User: The target is an acylphosphatase from Bacteroidota.

Target sequence: MKAVKISVRGKVQGVFFRASAKHQAKSLSLVGWCRNEADGSVLINIEGKEQDVNDFIDWCSLGPELSKVEEVMVELIPVTQGFEDFEIRR

Starting nanobody, numbered sequentially: QVQLQESGGGLVQPGGSLRLSCAASGSTFVIHSMGWYRQVPGKERELVATIMHKDREYFADSARGRFTISRGNAKNTVYLQMNNLKPEDTAVYYCWSLGVSVSYTSTWGQGTQVTVSS

Predicted structure:
Amino acid sequence: MKAVKISVRGKVQGVFFRASAKHQAKSLSLVGWCRNEADGSVLINIEGKEQDVNDFIDWCSLGPELSKVEEVMVELIPVTQGFEDFEIRR
Amino acid sequence: QVQLQESGGGLVQPGGSLRLSCAASGSTFVIHSMGWYRQVPGKERELVATIMHKDREYFADSARGRFTISRGNAKNTVYLQMNNLKPEDTAVYYCWSLGVSVSYTSTWGQGTQVTVSS
């Protein structure tokens, strides 16, 4: 089990990034949340099997078709097992 | 802190080939992924290719079938083999990496010029 907080910067808001992230997380059986940040980045908290978390990080480097991902920062965080699904937060 | 140095750019005729190299140095423990972007003056950088976790490869449509991407044995170097080059491939090519130590951070290189001209 692995948990990470991911900050994605670039042309990443208003391009369906959060909806695409939810789809990717569900397809990888990952739980957590994502939201848009006031500084224009997308913040993602994700938790699950290490292989699937690493695959999600790879996806974040690409993003959805309309996005332009320029920077990715990932922080390892303690596994909580406190999530049951992946949600888009405000 | 990871630093990236590109090399291998230059002038080539249409239909020719070039091999770009990018070496990562610094205190990075592991490189998670590396890749190449390019930029034509006045346009945004665009993705060309990445080599990701477990050596998974991704190519933009413009590169697919003509370019290949690989890592060196130590996985701190990435190569872009560019074949059948066209004038529209003329750009500054930037190396990009996502390195892992205490956290993951992305880094850009300074760029290398590729010019495809008759």
């Amino acid at each position: 089990m692995k948990a990470v907080k991911i900050s994605v910067r670039g042309k990443v808001q208003g391009v369906f990034f959060r909806a695409s992230a939810k789809h990717q997380a569900k397809s990888l059986s990952l739980v957590g949340w994502c939201r848009n940040e006031a500084d224009g980045s997308v913040l993602i908290n994700i938790e699950g099997k290490e292989q699937d978390v690493n695959d999600f990080i790879d996806w974040c480097s690409l993003g959805p078709e309309l996005s332009k991902v320029e920077e990715v920062m990932v922080e390892l965080i303690p596994v909580t097992q406190g999530f049951e699904d992946f949600e888009i937060r405000r | 802190q990871v630093q990236l140095q590109e090399s291998g750019g230059g002038l080539v005729q249409p239909g020719g080939s070039l091999r770009l190299s990018c070496a990562a140095s610094g205190s990075t423990f592991v490189i998670h992924s590396m890749g190449w972007y390019r930029q034509v003056p006045g346009k945004e950088r665009e993705l060309v290719a990445t080599i990701m976790h477990k050596d998974r490869e991704y190519f933009a449509d413009s590169a697919r079938g003509r370019f290949t991407i690989s890592r060196g044995n130590a996985k701190n170097t990435v190569y872009l083999q560019m074949n059948n080059l066209k004038p529209e491939d003329t750009a500054v090519y930037y190396c990009w990496s996502l390195g892992v130590s205490v956290s993951y951070t992305s880094t850009w290189g300074q760029g290398t010029q590729v010019t495809v001209s008759s």

Advisor: All structures and outcomes here come from computational prediction, and real binding may differ.

User: What happens if the binder's Thr50 goes to Lys and Ser106 to Asp?

Advisor: The pair is predicted to be strongly deleterious, leaving no reliable binding mode. Thr50 in CDR2 only grazes the target's Leu62, but Ser106 in CDR3 hydrogen-bonds to the backbone of the target's Val72 through both its backbone and its hydroxyl. Asp cannot replace that hydroxyl as a donor, though either substitution could be responsible.

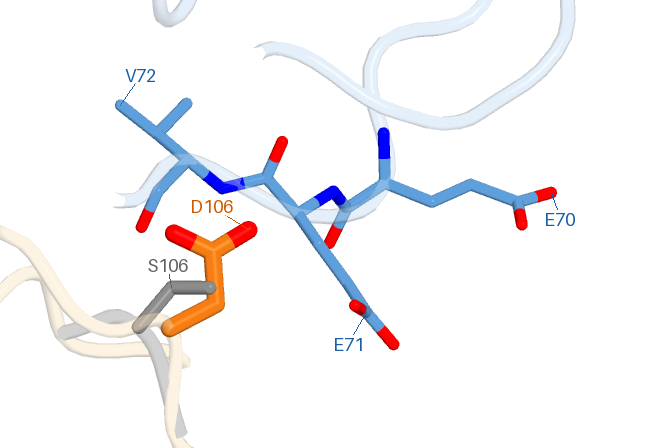
Ser106 to Asp near the target's Glu70, Glu71 and Val72, with the old side chain gray, the new one orange and target residues blue. Only one of the repeated predictions is pictured each time, with dashes for its possible hydrogen bonds; the discussion ignores those that don't recur across predictions.

User: What about Met52 to Ala?

Advisor: This is predicted to be highly deleterious. Met52 in CDR2 lies against Asp58 and Leu62 on a target helix. Ala is probably too short to reach them, and the complex becomes uncertain.

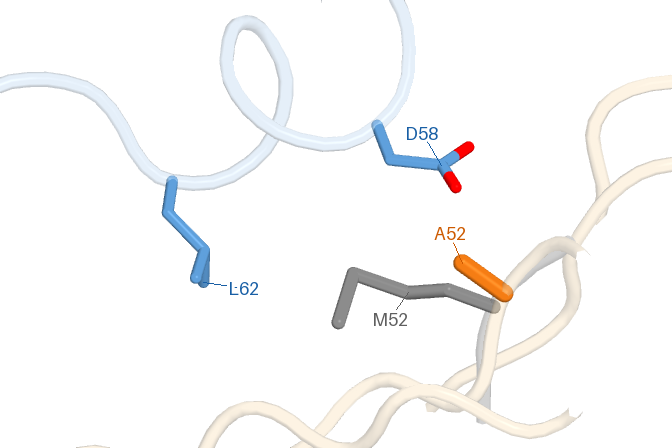
Met52 to Ala beside the target's Asp58 and Leu62.

User: And Ser103 to Ile with Tyr104 to Trp, both in CDR3?

Advisor: Together they are predicted to be beneficial, and this variant becomes the reference. Trp104 gives up Tyr's hydrogen bond to the target's Lys2, keeps the packing against Ile57 and Val74 and the backbone bond to Val74, and also reaches Leu76. Ile103 brushes the target's Met73, Val74 and Glu75, where Ser brushed only Val74. Broader hydrophobic coverage may explain the gain, but neither substitution can be credited separately.

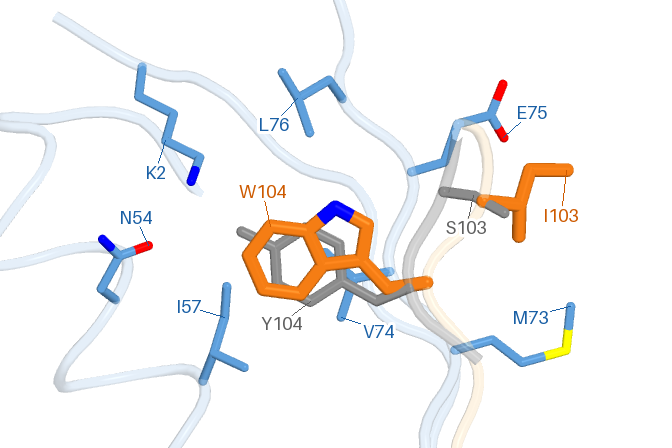
Ser103 to Ile and Tyr104 to Trp among the target's Lys2, Ile57 and Met73 through Leu76.

User: How does Ser33 to His with Tyr58 to Val fare?

Advisor: The prediction is strongly deleterious, with no dependable placement of the binder. Ser33 in CDR1 lightly touches the target's Asp58, while the binder's Tyr58 in CDR2 rests on the target's Leu62. His may crowd the helix, or Val may fall short of Leu62.

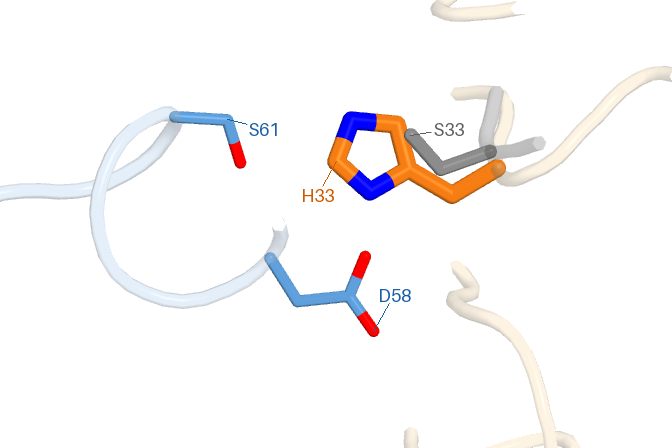
Ser33 to His near the target's Asp58 and Ser61.

User: What of Arg56 to Tyr with Leu98 to Ile?

Advisor: These are predicted to be severely deleterious. In the reference, Arg56 in CDR2 forms a salt bridge with the target's Asp55, and Leu98 in CDR3 meets the target's Val72. Tyr removes the charge and Ile branches closer to the backbone; either might explain why the docking becomes unreliable.

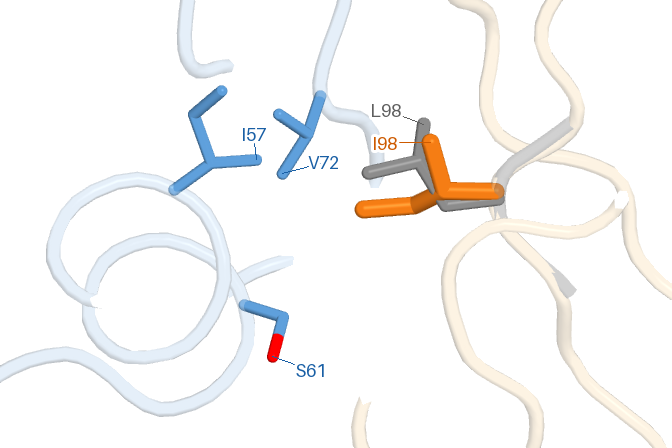
Leu98 to Ile near the target's Ile57, Ser61 and Val72.

User: And Ser33 to Phe by itself?

Advisor: Alone, it is predicted to be strongly deleterious, and no clear complex emerges. Ser33 makes only slight contact with the target's Asp58, but that need not mean spare room: a phenyl ring probably cannot fit there.

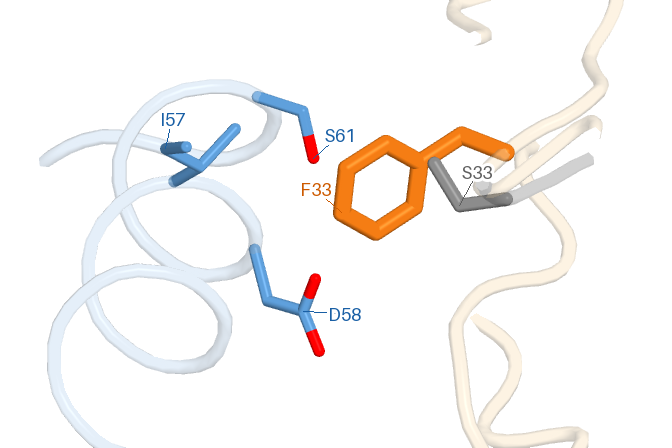
Ser33 to Phe near the target's Ile57, Asp58 and Ser61.

User: Suppose Ser33 goes to Arg, and Thr105 to Val?

Advisor: A heavily deleterious effect is predicted, without a trustworthy arrangement. Arg could in principle pair with the target's Asp58, but is much larger than Ser. Val resembles Thr105, which lies in CDR3 against the target's Met73. Crowding at binder position 33 seems the likelier cause, although Val is not cleared.

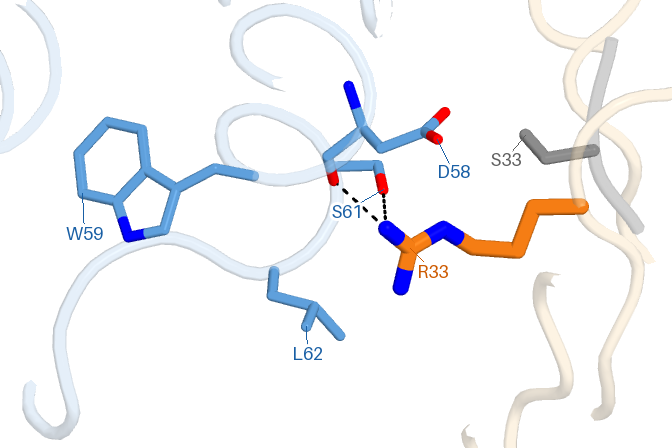
Ser33 to Arg near the target's Asp58, Trp59, Ser61 and Leu62.

User: What do Lys54 to Tyr and Trp104 to Met do?

Advisor: They are predicted to be very deleterious, leaving the binder's position unresolved. Lys54 in CDR2 leans on the target's Gln51, and Trp104 covers the target's Ile57, Val74 and Leu76. Flexible Met may cover that patch poorly, though Tyr54 could also contribute.

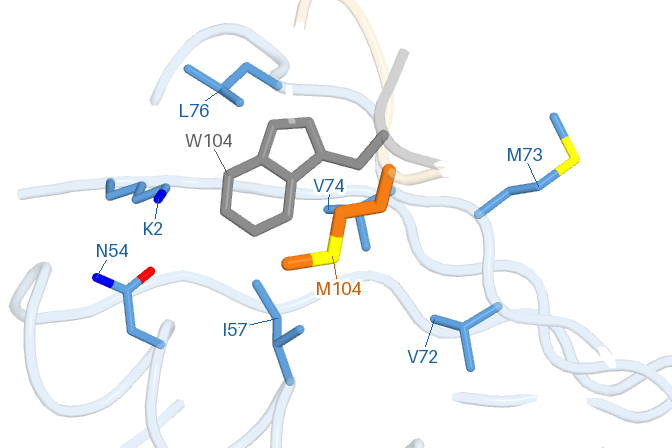
Trp104 to Met near the target's Ile57, Val74 and Leu76.

User: How about Ser106 to Val?

Advisor: This single substitution is predicted to be strongly deleterious, with no credible binding geometry. Like Asp earlier, Val lacks the hydroxyl that bonds to the backbone of the target's Val72. Its branching may also disturb the backbone pairing.

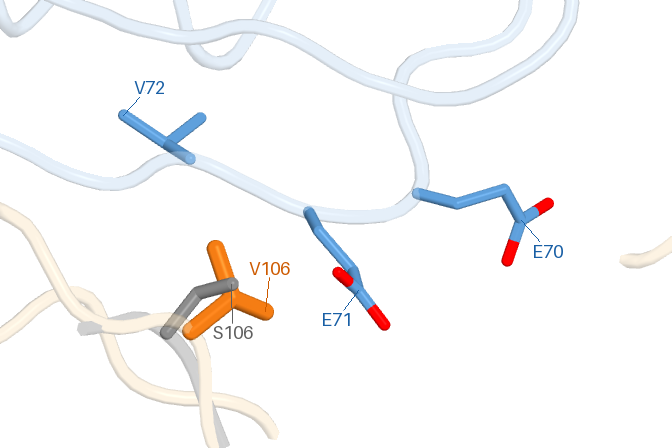
Ser106 to Val beside the target's Glu70, Glu71 and Val72.

User: And His32 to Phe, in CDR1?

Advisor: That is predicted to be beneficial, and it joins the reference. His32 contacts the target's Asn54 and hydrogen-bonds to Asp58; Phe loses the bond, keeps Asn54 and adds Ile57. Elsewhere, the binder's His53 now packs against the target's Asp58, and Ile103 against Glu75. Covering the nonpolar Ile57 appears to outweigh the lost polar contact.

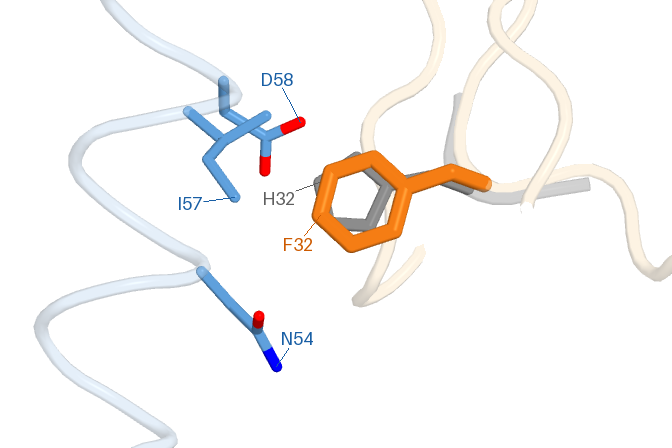
His32 to Phe beside the target's Asn54, Ile57 and Asp58.

User: With Phe32 in place, what does Ser33 to Phe do?

Advisor: It is again predicted to be highly deleterious. Ser33 still just touches the target's Asp58, and a ring in its place leaves the complex undefined, suggesting that space remains tight.

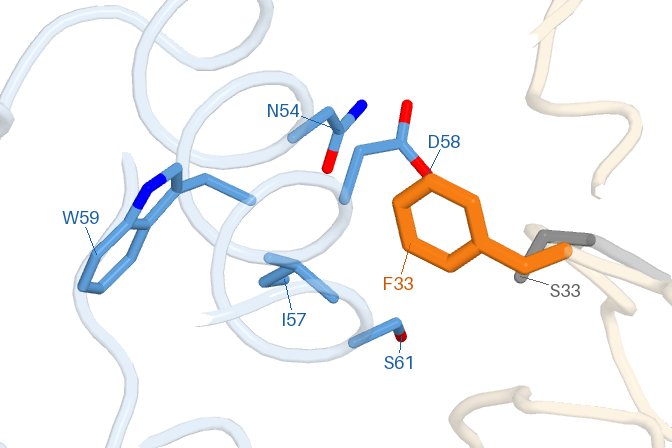
Ser33 to Phe near the target's Asn54, Ile57, Asp58 and Ser61.

User: And Met52 to Ala on this reference?

Advisor: Here too the predicted effect is strongly deleterious, with no settled binding mode. Phe32 apparently cannot compensate for losing Met's contacts with the target's Asp58 and Leu62.

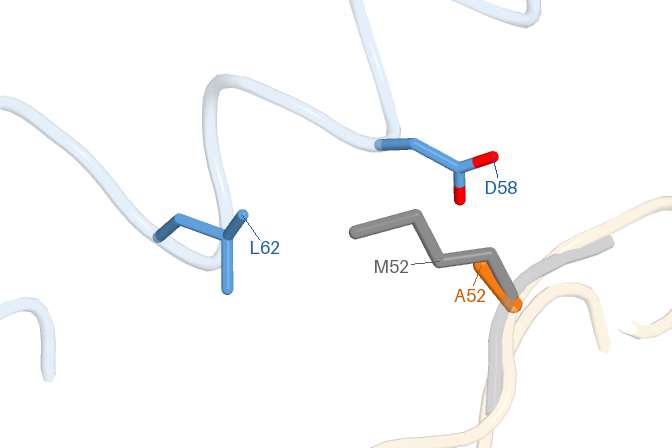
Met52 to Ala next to the target's Asp58 and Leu62.

User: What about Phe29 to Thr, in CDR1?

Advisor: The substitution is predicted to be beneficial and is carried into the reference. Neither side chain touches the target consistently, so the contacts do not explain the gain.

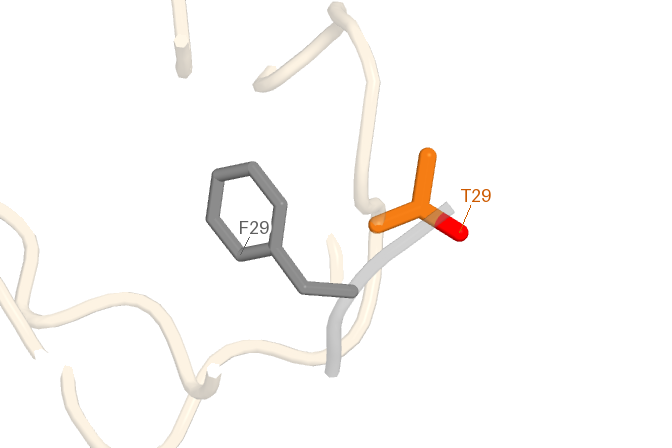
Phe29 to Thr, with no target residue close enough to be drawn.

User: And Lys54 to Asn with Arg56 to Lys?

Advisor: This variant is predicted to be beneficial, making it the new reference. Going in, Lys54 holds a salt bridge to the target's Asp55, and Arg56 no longer has a persistent contact. Asn54 only skims the target's Gln51 and Asp55, and Lys56 makes no lasting contact either. The salt bridge thus seems dispensable, but the contacts offer no reason for the improvement.

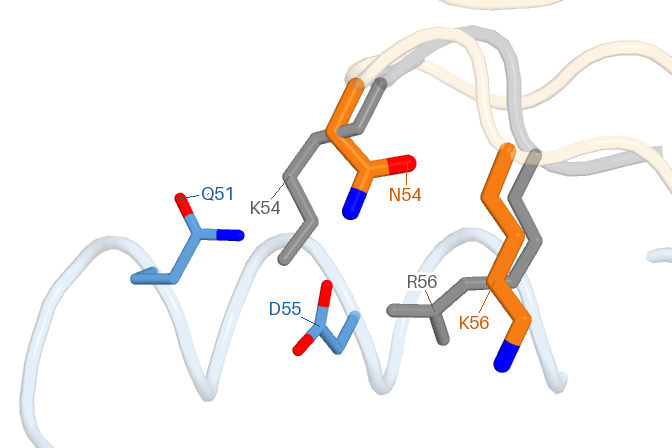
Lys54 to Asn and Arg56 to Lys near the target's Gln51 and Asp55.

User: What if Ser33 goes to Phe and His53 to Ser?

Advisor: The combination is predicted to be severely deleterious, giving no convincing complex. Ser33 now hydrogen-bonds to the target's Asp58. His53 in CDR2 bonds to it through both backbone and side chain, and lies against the target's Asn54 and Asp55. Ser53 could weaken this network, but Phe33 alone may account for the result.

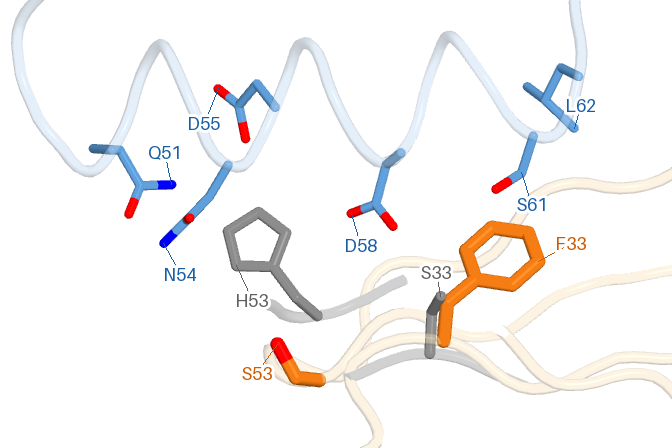
Ser33 to Phe and His53 to Ser near the target's Asn54, Asp55 and Asp58.

User: And Thr28 to Phe with Ser33 to Phe?

Advisor: The outcome is predicted to be strongly deleterious, and the binder's placement is uncertain. Thr28 in CDR1 has no regular target contact, whereas Phe33 adds bulk and cannot make Ser's bond to the target's Asp58. Phe33 is the likelier cause.

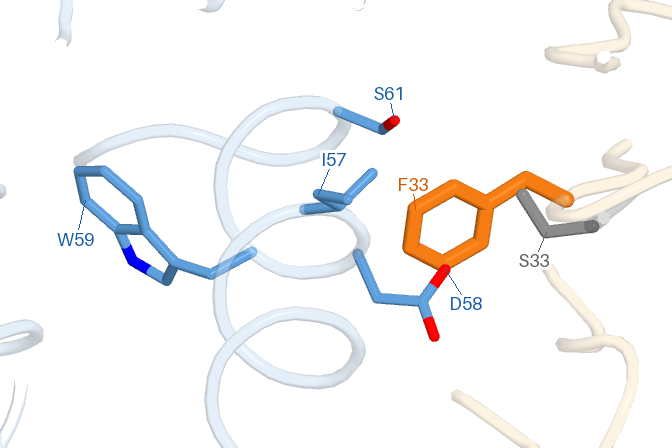
Ser33 to Phe near the target's Ile57, Asp58, Trp59 and Ser61.

User: Which design comes out best, and what does this target want?

Advisor: The best carries Phe29 to Thr, His32 to Phe, Lys54 to Asn, Arg56 to Lys, Ser103 to Ile and Tyr104 to Trp. It is predicted to be far better than the start, with a confidently modelled interface.

Final sequence: QVQLQESGGGLVQPGGSLRLSCAASGSTTVIFSMGWYRQVPGKERELVATIMHNDKEYFADSARGRFTISRGNAKNTVYLQMNNLKPEDTAVYYCWSLGVSVIWTSTWGQGTQVTVSS

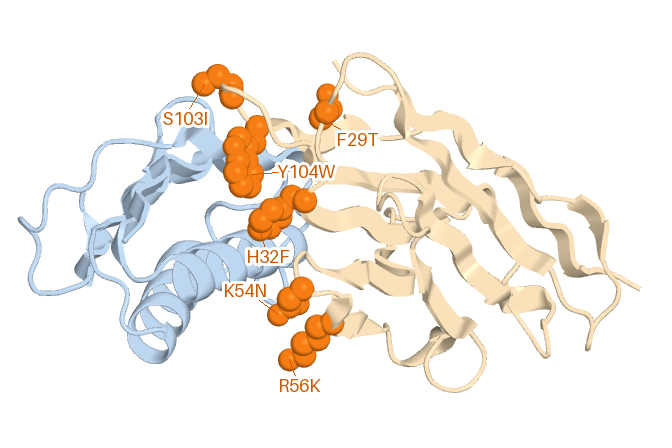
The final complex, with the target pale blue, the binder pale orange and side chains that differ from the start as orange spheres.

The predictions favor a binder that holds a target helix and the neighboring strand together. Along the strand, the binder's Trp104 and Ser106 pair with the backbones of the target's Val74 and Val72. Position 104 suits a large aromatic covering the target's Ile57, Val74 and Leu76, while 106 suits a small hydroxyl. The binder's Leu98, Ile103, Thr105 and Trp108 add packing along this edge.

On the helix, the predictions favor an aromatic at binder position 32 against the target's Ile57, a long nonpolar side chain at 52 against Asp58 and Leu62, and Ser33 and His53 hydrogen-bonding to Asp58. The binder's Tyr58 covers the target's Leu62, and Tyr37 and Trp96 meet Ser61. Salt bridges to the target's Asp55 appear optional. The changes to avoid are bulk at binder position 33, trimming Met52 and removing the hydroxyl of Ser106.